User: The target is a FlgD/Vpr Ig-like domain-containing protein from a Marinimicrobia bacterium.

Target sequence: MVLYPAFPNPFNPVTILRYNLPKDGLVNITIYDMMGRIVRTLENGKQAAGLKSIQWNATNDVGHPVSAGPYLYTIQSGYFKQTKKIVLLK

Starting nanobody, numbered sequentially along the chain: QVQLQESGGGLVQPGGSLRLSCAASGFSVSDYIMSWVRQAPGEGREWVSSIFPDDGSTYYADSVKGRFTIARDNVKNTLYLLMDSLKSDDTAVYYCARRDTRTRQVSWGQGTQVTVSS

Folding the sequences together gives this model.
Amino acid sequence: MVLYPAFPNPFNPVTILRYNLPKDGLVNITIYDMMGRIVRTLENGKQAAGLKSIQWNATNDVGHPVSAGPYLYTIQSGYFKQTKKIVLLK
Amino acid sequence: QVQLQESGGGLVQPGGSLRLSCAASGFSVSDYIMSWVRQAPGEGREWVSSIFPDDGSTYYADSVKGRFTIARDNVKNTLYLLMDSLKSDDTAVYYCARRDTRTRQVSWGQGTQVTVSS
């Protein structure tokens, strides 16, 4: 499984997360703030294998815009877990 | 054992300056995302600033940009927050925080009180 860098990064207000899922499985993609709080859950469910793309538009789980600054996104599927930084400009 | 101990808080007049310190033990401050977070009475915690381990890049909340500076001293293993042009809205308990990107866990210090009053 491969997690590609978010593009664009830094971004305003939309970035795209790409990953390759080698076989069907559960995928969680979650955005966290610097305090470790969940900002947005972009994906949490079963996905078919293949090259995947998902967008984040700088909104939290209730649809409200978030502040400019650094965020962390984490992808998890089975034992694979990876976290990368993204930076929101405004 | 991971420990974070803040110091340097106090009572200052508006327009004044303070330097907060966070002495760290059990890990190197240069290896983790280090942050300052504050909490005013009756309010939630507000992120203030972070410094990243890789390139040393620094980030600030809009409410403190141009007034606050985050820094670290790798020899003393200490994180700093240099606060200038303090306002009454900066009154809060200030916490040092360590974030490990491999987990959701954040380690917190005990906090140091900053009070800005005329």

All structures and binding effects here come from computation, not experiment. In the first round, what does Ser50→Tyr/Tyr59→Leu/Arg99→Ser do?

Expert: It ranks far worse than the start, which remains the parent. In the parent, Ser50 rests on target Met34, Arg99 on target Leu72, and Tyr59 on target Pro70 and Val87 while hydrogen-bonding to Lys85. The variant has no reliable pose, so no single change can be blamed.

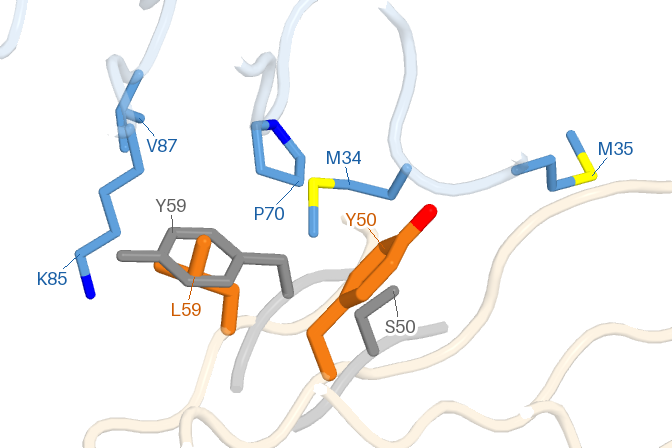
Tyr59→Leu and Ser50→Tyr, old side chains gray and new ones orange, with target Met34, Pro70, Lys85 and Val87 in blue. Here and below, any dashes link polar atoms that lie close in one sampled model; the text follows the consensus of the predictions, so the two can differ.

User: What about Arg104→Ile?

Expert: The modelled interaction gets much stronger, and this becomes the parent. Both side chains at this CDR3 position lie against Tyr32 on a target strand. A compact hydrophobic group probably suits that aromatic surface better than a long, charged one.

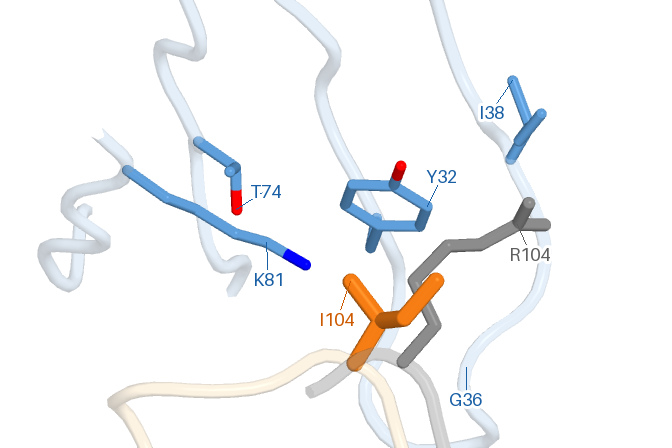
Arg104→Ile with target Tyr32, Gly36 and Ile38.

User: And Tyr59→Arg?

Expert: It is a far poorer predicted binder, with no dependable pose. Arginine in CDR2 removes the ring covering target Pro70 and Val87, and its charge may repel target Lys85.

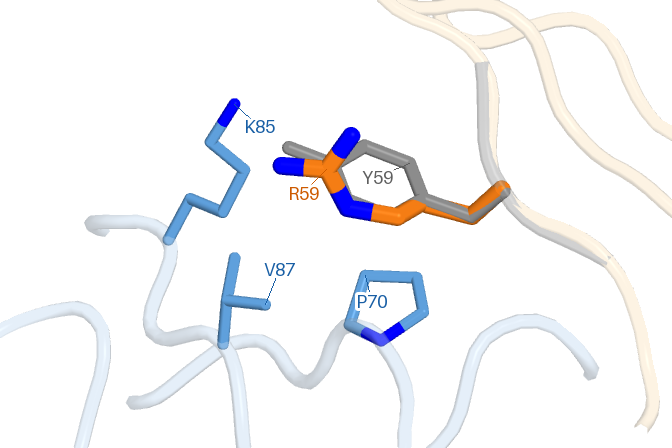
Tyr59→Arg laid onto the parent's pose, with target Pro70, Lys85 and Val87.

User: How does Asp55→Asn/Ser57→Asp/Tyr59→Phe fare?

Expert: It ranks worse. These CDR2 changes all involve target Lys85: position 55 loses a marginal contact, Asp57 replaces a hydrogen bond with a salt bridge, and Phe59 keeps its packing but loses its hydrogen bond. The new charge pair apparently cannot make up the difference.

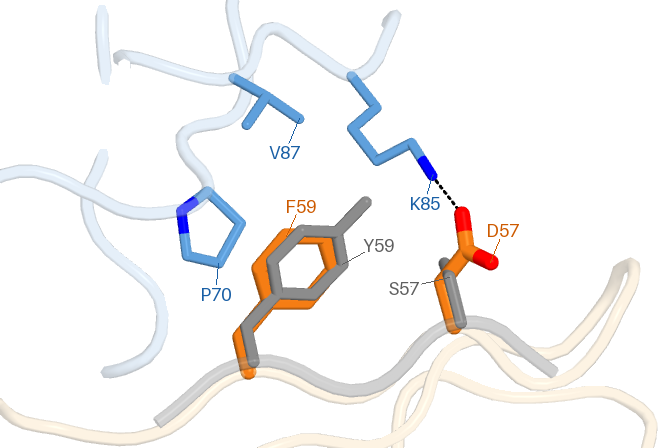
Tyr59→Phe and Ser57→Asp with target Pro70, Lys85 and Val87.

User: What happens with Ile33→Ser/Thr101→Pro/Arg102→Ser?

Expert: The modelled interaction gets weaker. Position 33 in CDR1 stops packing against target Leu72, and Pro101 in CDR3 loses the backbone hydrogen bond to target Thr83. Position 102 stays peripheral. Either loss could matter, despite a new salt bridge from binder Asp55 to target Lys85.

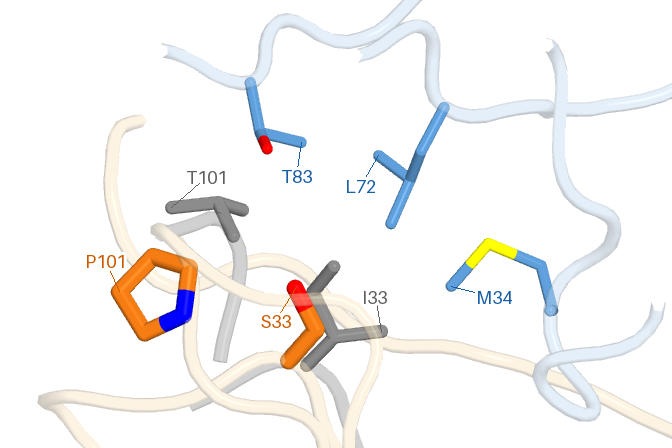
Ile33→Ser and Thr101→Pro with target Met34, Leu72 and Thr83.

User: And Ile33→Leu alone?

Expert: It ranks far worse and cannot be placed with confidence. Ile33 sits against target Leu72, and leucine is similarly hydrophobic, so the different branching may be what fits poorly.

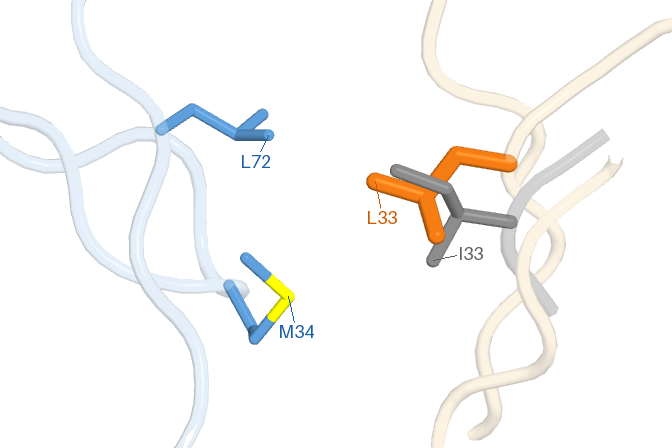
Ile33→Leu with target Met34 and Leu72.

User: What about Ile33→Leu/Ser35→Gly/Ser57→Thr?

Expert: This is a much poorer predicted binder, again without a clear pose. In the parent, Ser35 grazes target Met34 and Ser57 hydrogen-bonds to target Lys85. Leu33 is damaging by itself, so the other changes cannot be judged.

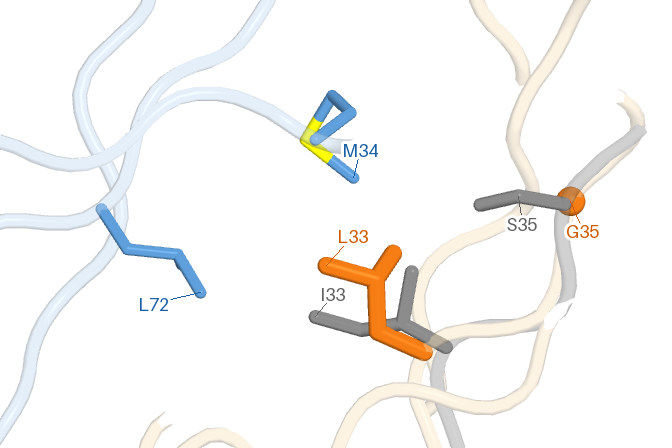
Ile33→Leu and Ser35→Gly with target Met34 and Leu72.

User: How does Tyr59→Ile do?

Expert: It ranks far worse, and its placement is uncertain. Hydrophobicity alone seems insufficient here: isoleucine lacks both the flat ring that meets target Pro70 and Val87 and the hydroxyl for target Lys85.

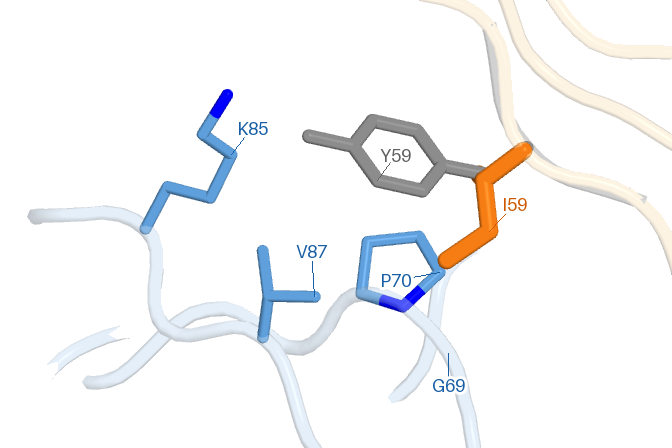
Tyr59→Ile laid onto the parent's pose, with target Pro70, Lys85 and Val87.

User: And Phe52→Pro?

Expert: It is predicted to destabilize the complex greatly. Phe52 in CDR2 lies against target Met34, Pro70 and Lys85, whereas the variant docks differently, with Pro52 on target Arg18 and Leu51. Losing the aromatic ring, or bending the loop, probably undoes the original fit.

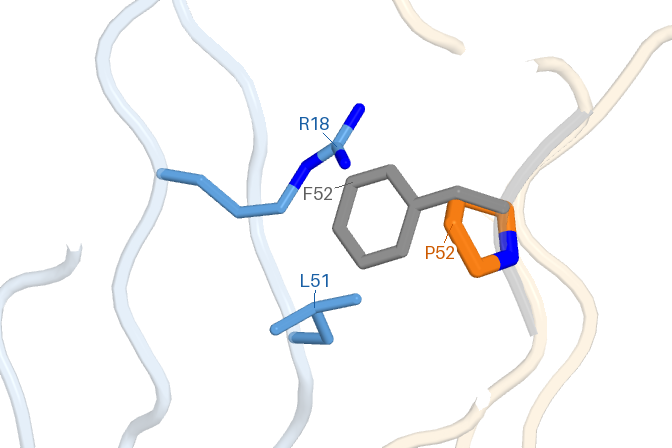
Phe52→Pro with the parent laid onto the new pose, beside target Arg18 and Leu51.

User: What does Ile33→Val/Ser57→Trp/Val106→Tyr do?

Expert: The modelled interaction gets much weaker, and no trustworthy pose emerges. Tryptophan removes the hydroxyl available to target Lys85, while tyrosine adds bulk where Val106 in CDR3 skims target Met35 and Gly36. Crowding is plausible, but no change is isolated.

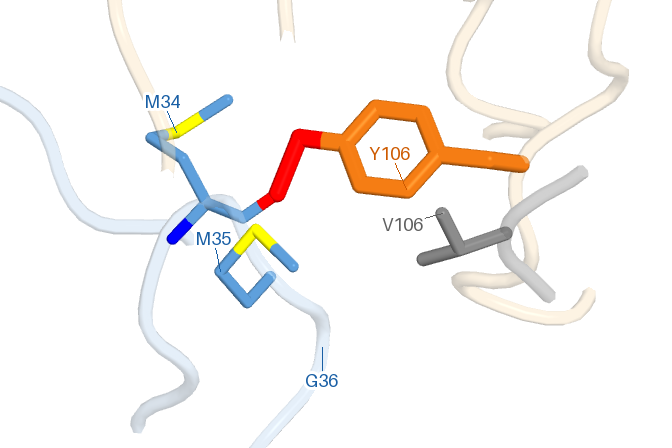
Val106→Tyr with target Met34, Met35 and Gly36.

User: And Ser35→Ile/Phe52→Tyr/Thr101→Asn?

Expert: That ranks far worse. It enlarges side chains near target Met34 and replaces the residue whose backbone bonds to target Thr83. Without a reliable pose, the contacts cannot say which matters.

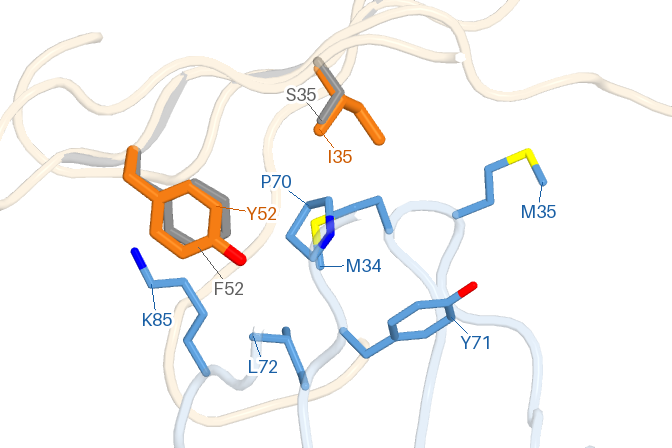
Phe52→Tyr and Ser35→Ile laid onto the parent's pose, with target Met34, Pro70 and Lys85.

User: What about Tyr59→Phe by itself?

Expert: It is a poorer predicted binder. The ring still covers target Pro70 and Val87, but its hydrogen bond to target Lys85 disappears, and binder Asp55 forms a salt bridge with that lysine. The drop is smaller than with arginine or isoleucine, suggesting that both ring and hydroxyl contribute.

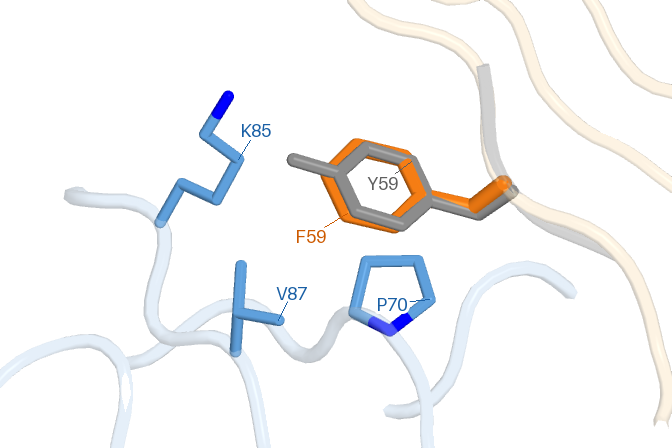
Tyr59→Phe with target Pro70, Lys85 and Val87.

User: And Tyr59→Phe/Thr101→Asn/Ile104→Val?

Expert: This ranks far worse than the parent. Phe59 and Asp55 behave as in the previous round, Asn101 loses the backbone bond to target Thr83, and the smaller Val104 still meets target Tyr32. Either CDR3 change could account for the extra cost.

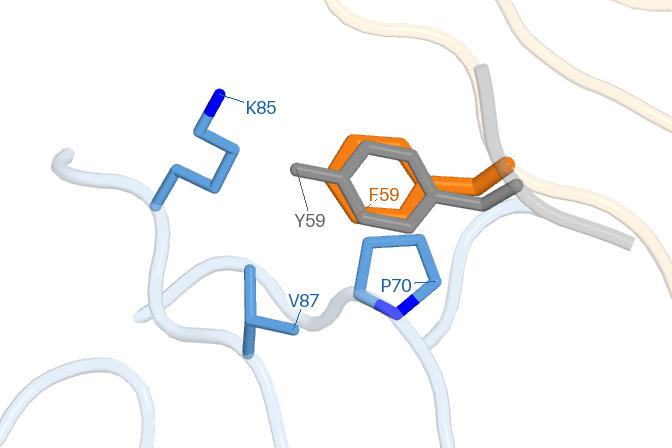
Tyr59→Phe in the combined variant, with target Pro70, Lys85 and Val87.

User: How does Ile33→Asp fare?

Expert: It is predicted to destabilize the complex severely, leaving no settled pose. A carboxylate is probably costly to bury beside hydrophobic target Leu72, where isoleucine packs.

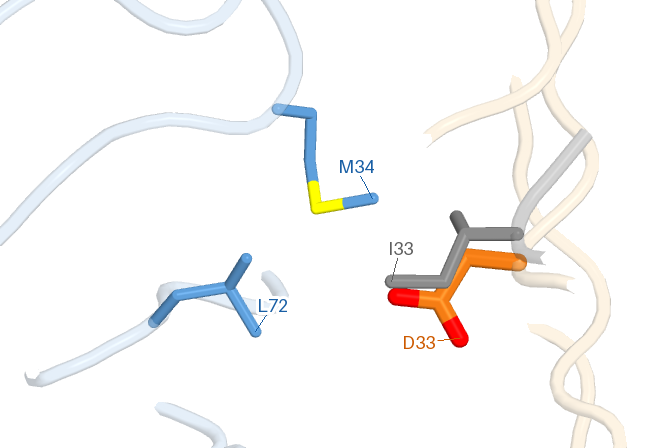
Ile33→Asp with target Met34 and Leu72.

User: What about Ser50→Phe/Ile104→Tyr/Val106→Phe?

Expert: The modelled interaction gets far weaker, with no convincing placement. Aromatic rings replace smaller side chains facing target Tyr32 and the Met34 to Gly36 loop, where there may be too little room.

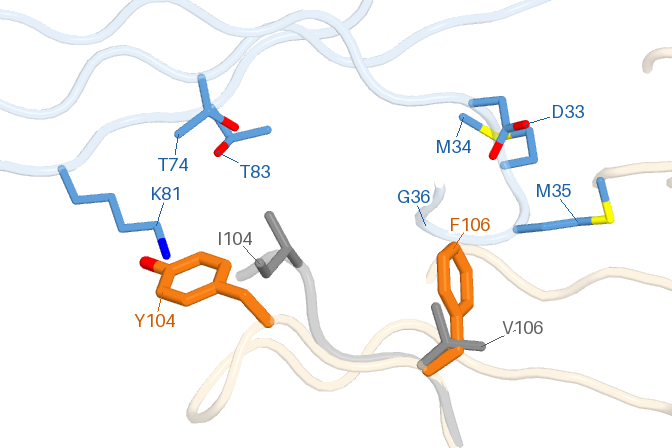
Ile104→Tyr and Val106→Phe laid onto the parent's pose, with target Met34, Met35 and Gly36.

User: And Ser50→Phe alone?

Expert: It also ranks far worse and lacks a dependable pose. Ser50 in CDR2 only brushes target Met34, but a light contact need not mean spare room. Crowding would fit the earlier Tyr50 variant too.

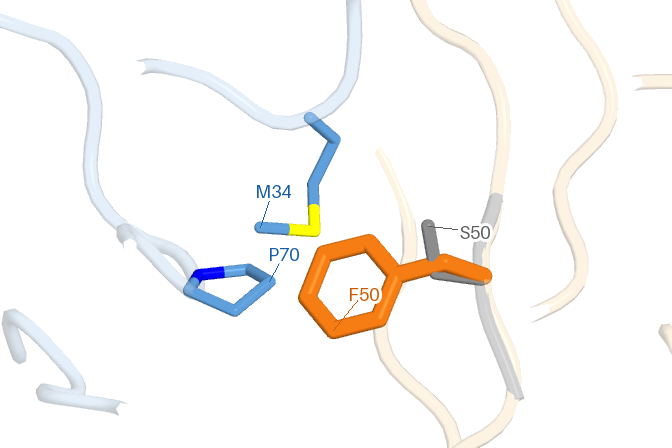
Ser50→Phe laid onto the parent's pose, with target Met34 and Pro70.

User: What does Ile33→Val/Arg99→Leu/Arg102→Ala do?

Expert: It is a far better predicted binder and becomes the parent. In CDR3, Leu99 keeps arginine's contact with target Leu72 and adds target Met34, while Val33 withdraws from Leu72. Ala102 makes a backbone hydrogen bond to target Lys81, where arginine only grazed target Thr83.

Binder Thr101 also gains packing against target Leu72 and Thr83, and Ile104 against target Gly36, although binder Trp47 loses target Met35. Shedding the long, charged arginines may let CDR3 settle closer, but the credit belongs to the whole set.

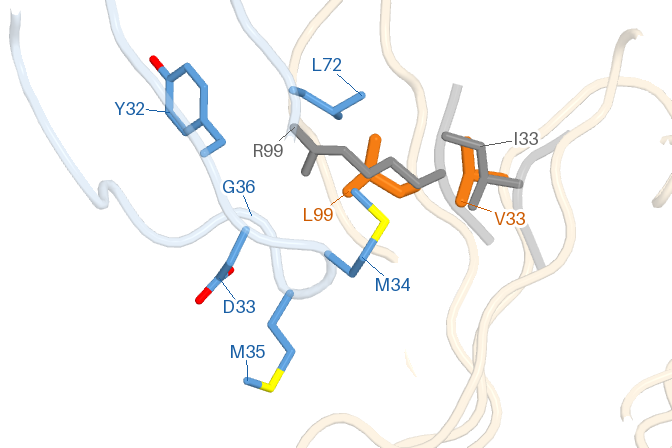
Arg99→Leu and Ile33→Val with target Tyr32, Met34 and Leu72.

User: And Phe52→Asn/Asp55→Glu/Tyr59→Asp?

Expert: It ranks far worse than the new parent. Asn52 gives up the packing against target Met34, Pro70 and Lys85, and Glu55 makes no lasting contact. Asp59 keeps target Pro70 and forms a salt bridge with Lys85, but loses Val87. Binder Ser57 loses its hydrogen bond, while Trp47 regains target Met35. Charge pairing seems a poor substitute for aromatic packing.

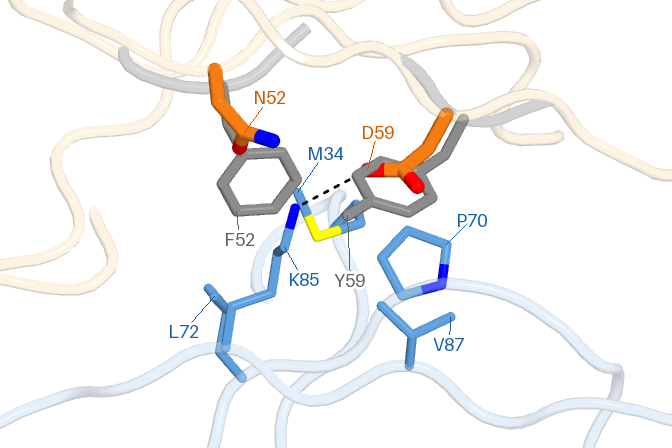
Tyr59→Asp and Phe52→Asn with target Met34, Pro70, Lys85 and Val87.

User: Which design ranks best overall?

Expert: The one carrying Ile33→Val/Arg99→Leu/Arg102→Ala/Arg104→Ile, which ranks far better than the start and has a confidently predicted interface.

Its sequence: QVQLQESGGGLVQPGGSLRLSCAASGFSVSDYVMSWVRQAPGEGREWVSSIFPDDGSTYYADSVKGRFTIARDNVKNTLYLLMDSLKSDDTAVYYCARLDTATIQVSWGQGTQVTVSS

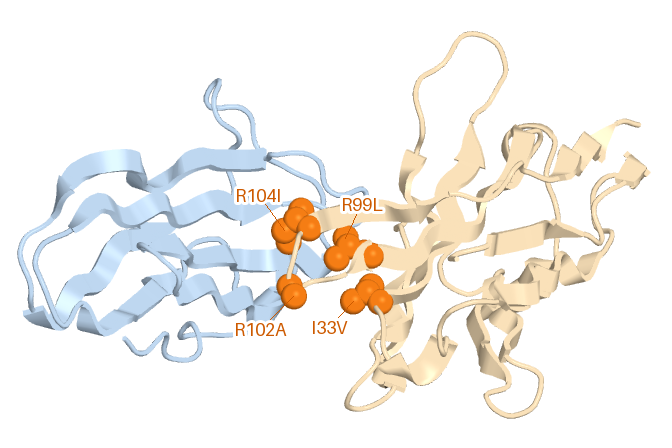
The whole final complex, target pale blue and binder pale orange, with side chains that differ from the start as orange spheres.

User: What does this target want from a binder?

Expert: The predictions favor close hydrophobic packing edged with hydrogen bonds. Binder framework residues Val37 and Trp108, with Val106, meet target Met35, while binder Trp47 and Phe52 cover target Met34 and Pro70. Position 59 prefers tyrosine, whose ring lies on target Pro70 and Val87 and which, like binder Ser57, hydrogen-bonds to target Lys85.

In CDR3 they favor compact, uncharged residues: Leu99 against target Met34 and Leu72, Ile104 against target Tyr32 and Gly36, and Thr101 and Ala102 making backbone bonds to target Thr83 and Lys81. Only Ile104's benefit is isolated.

They disfavor an aromatic ring at binder position 50, leucine or aspartate at 33, and giving up the rings at 52 and 59, even for a salt bridge to target Lys85.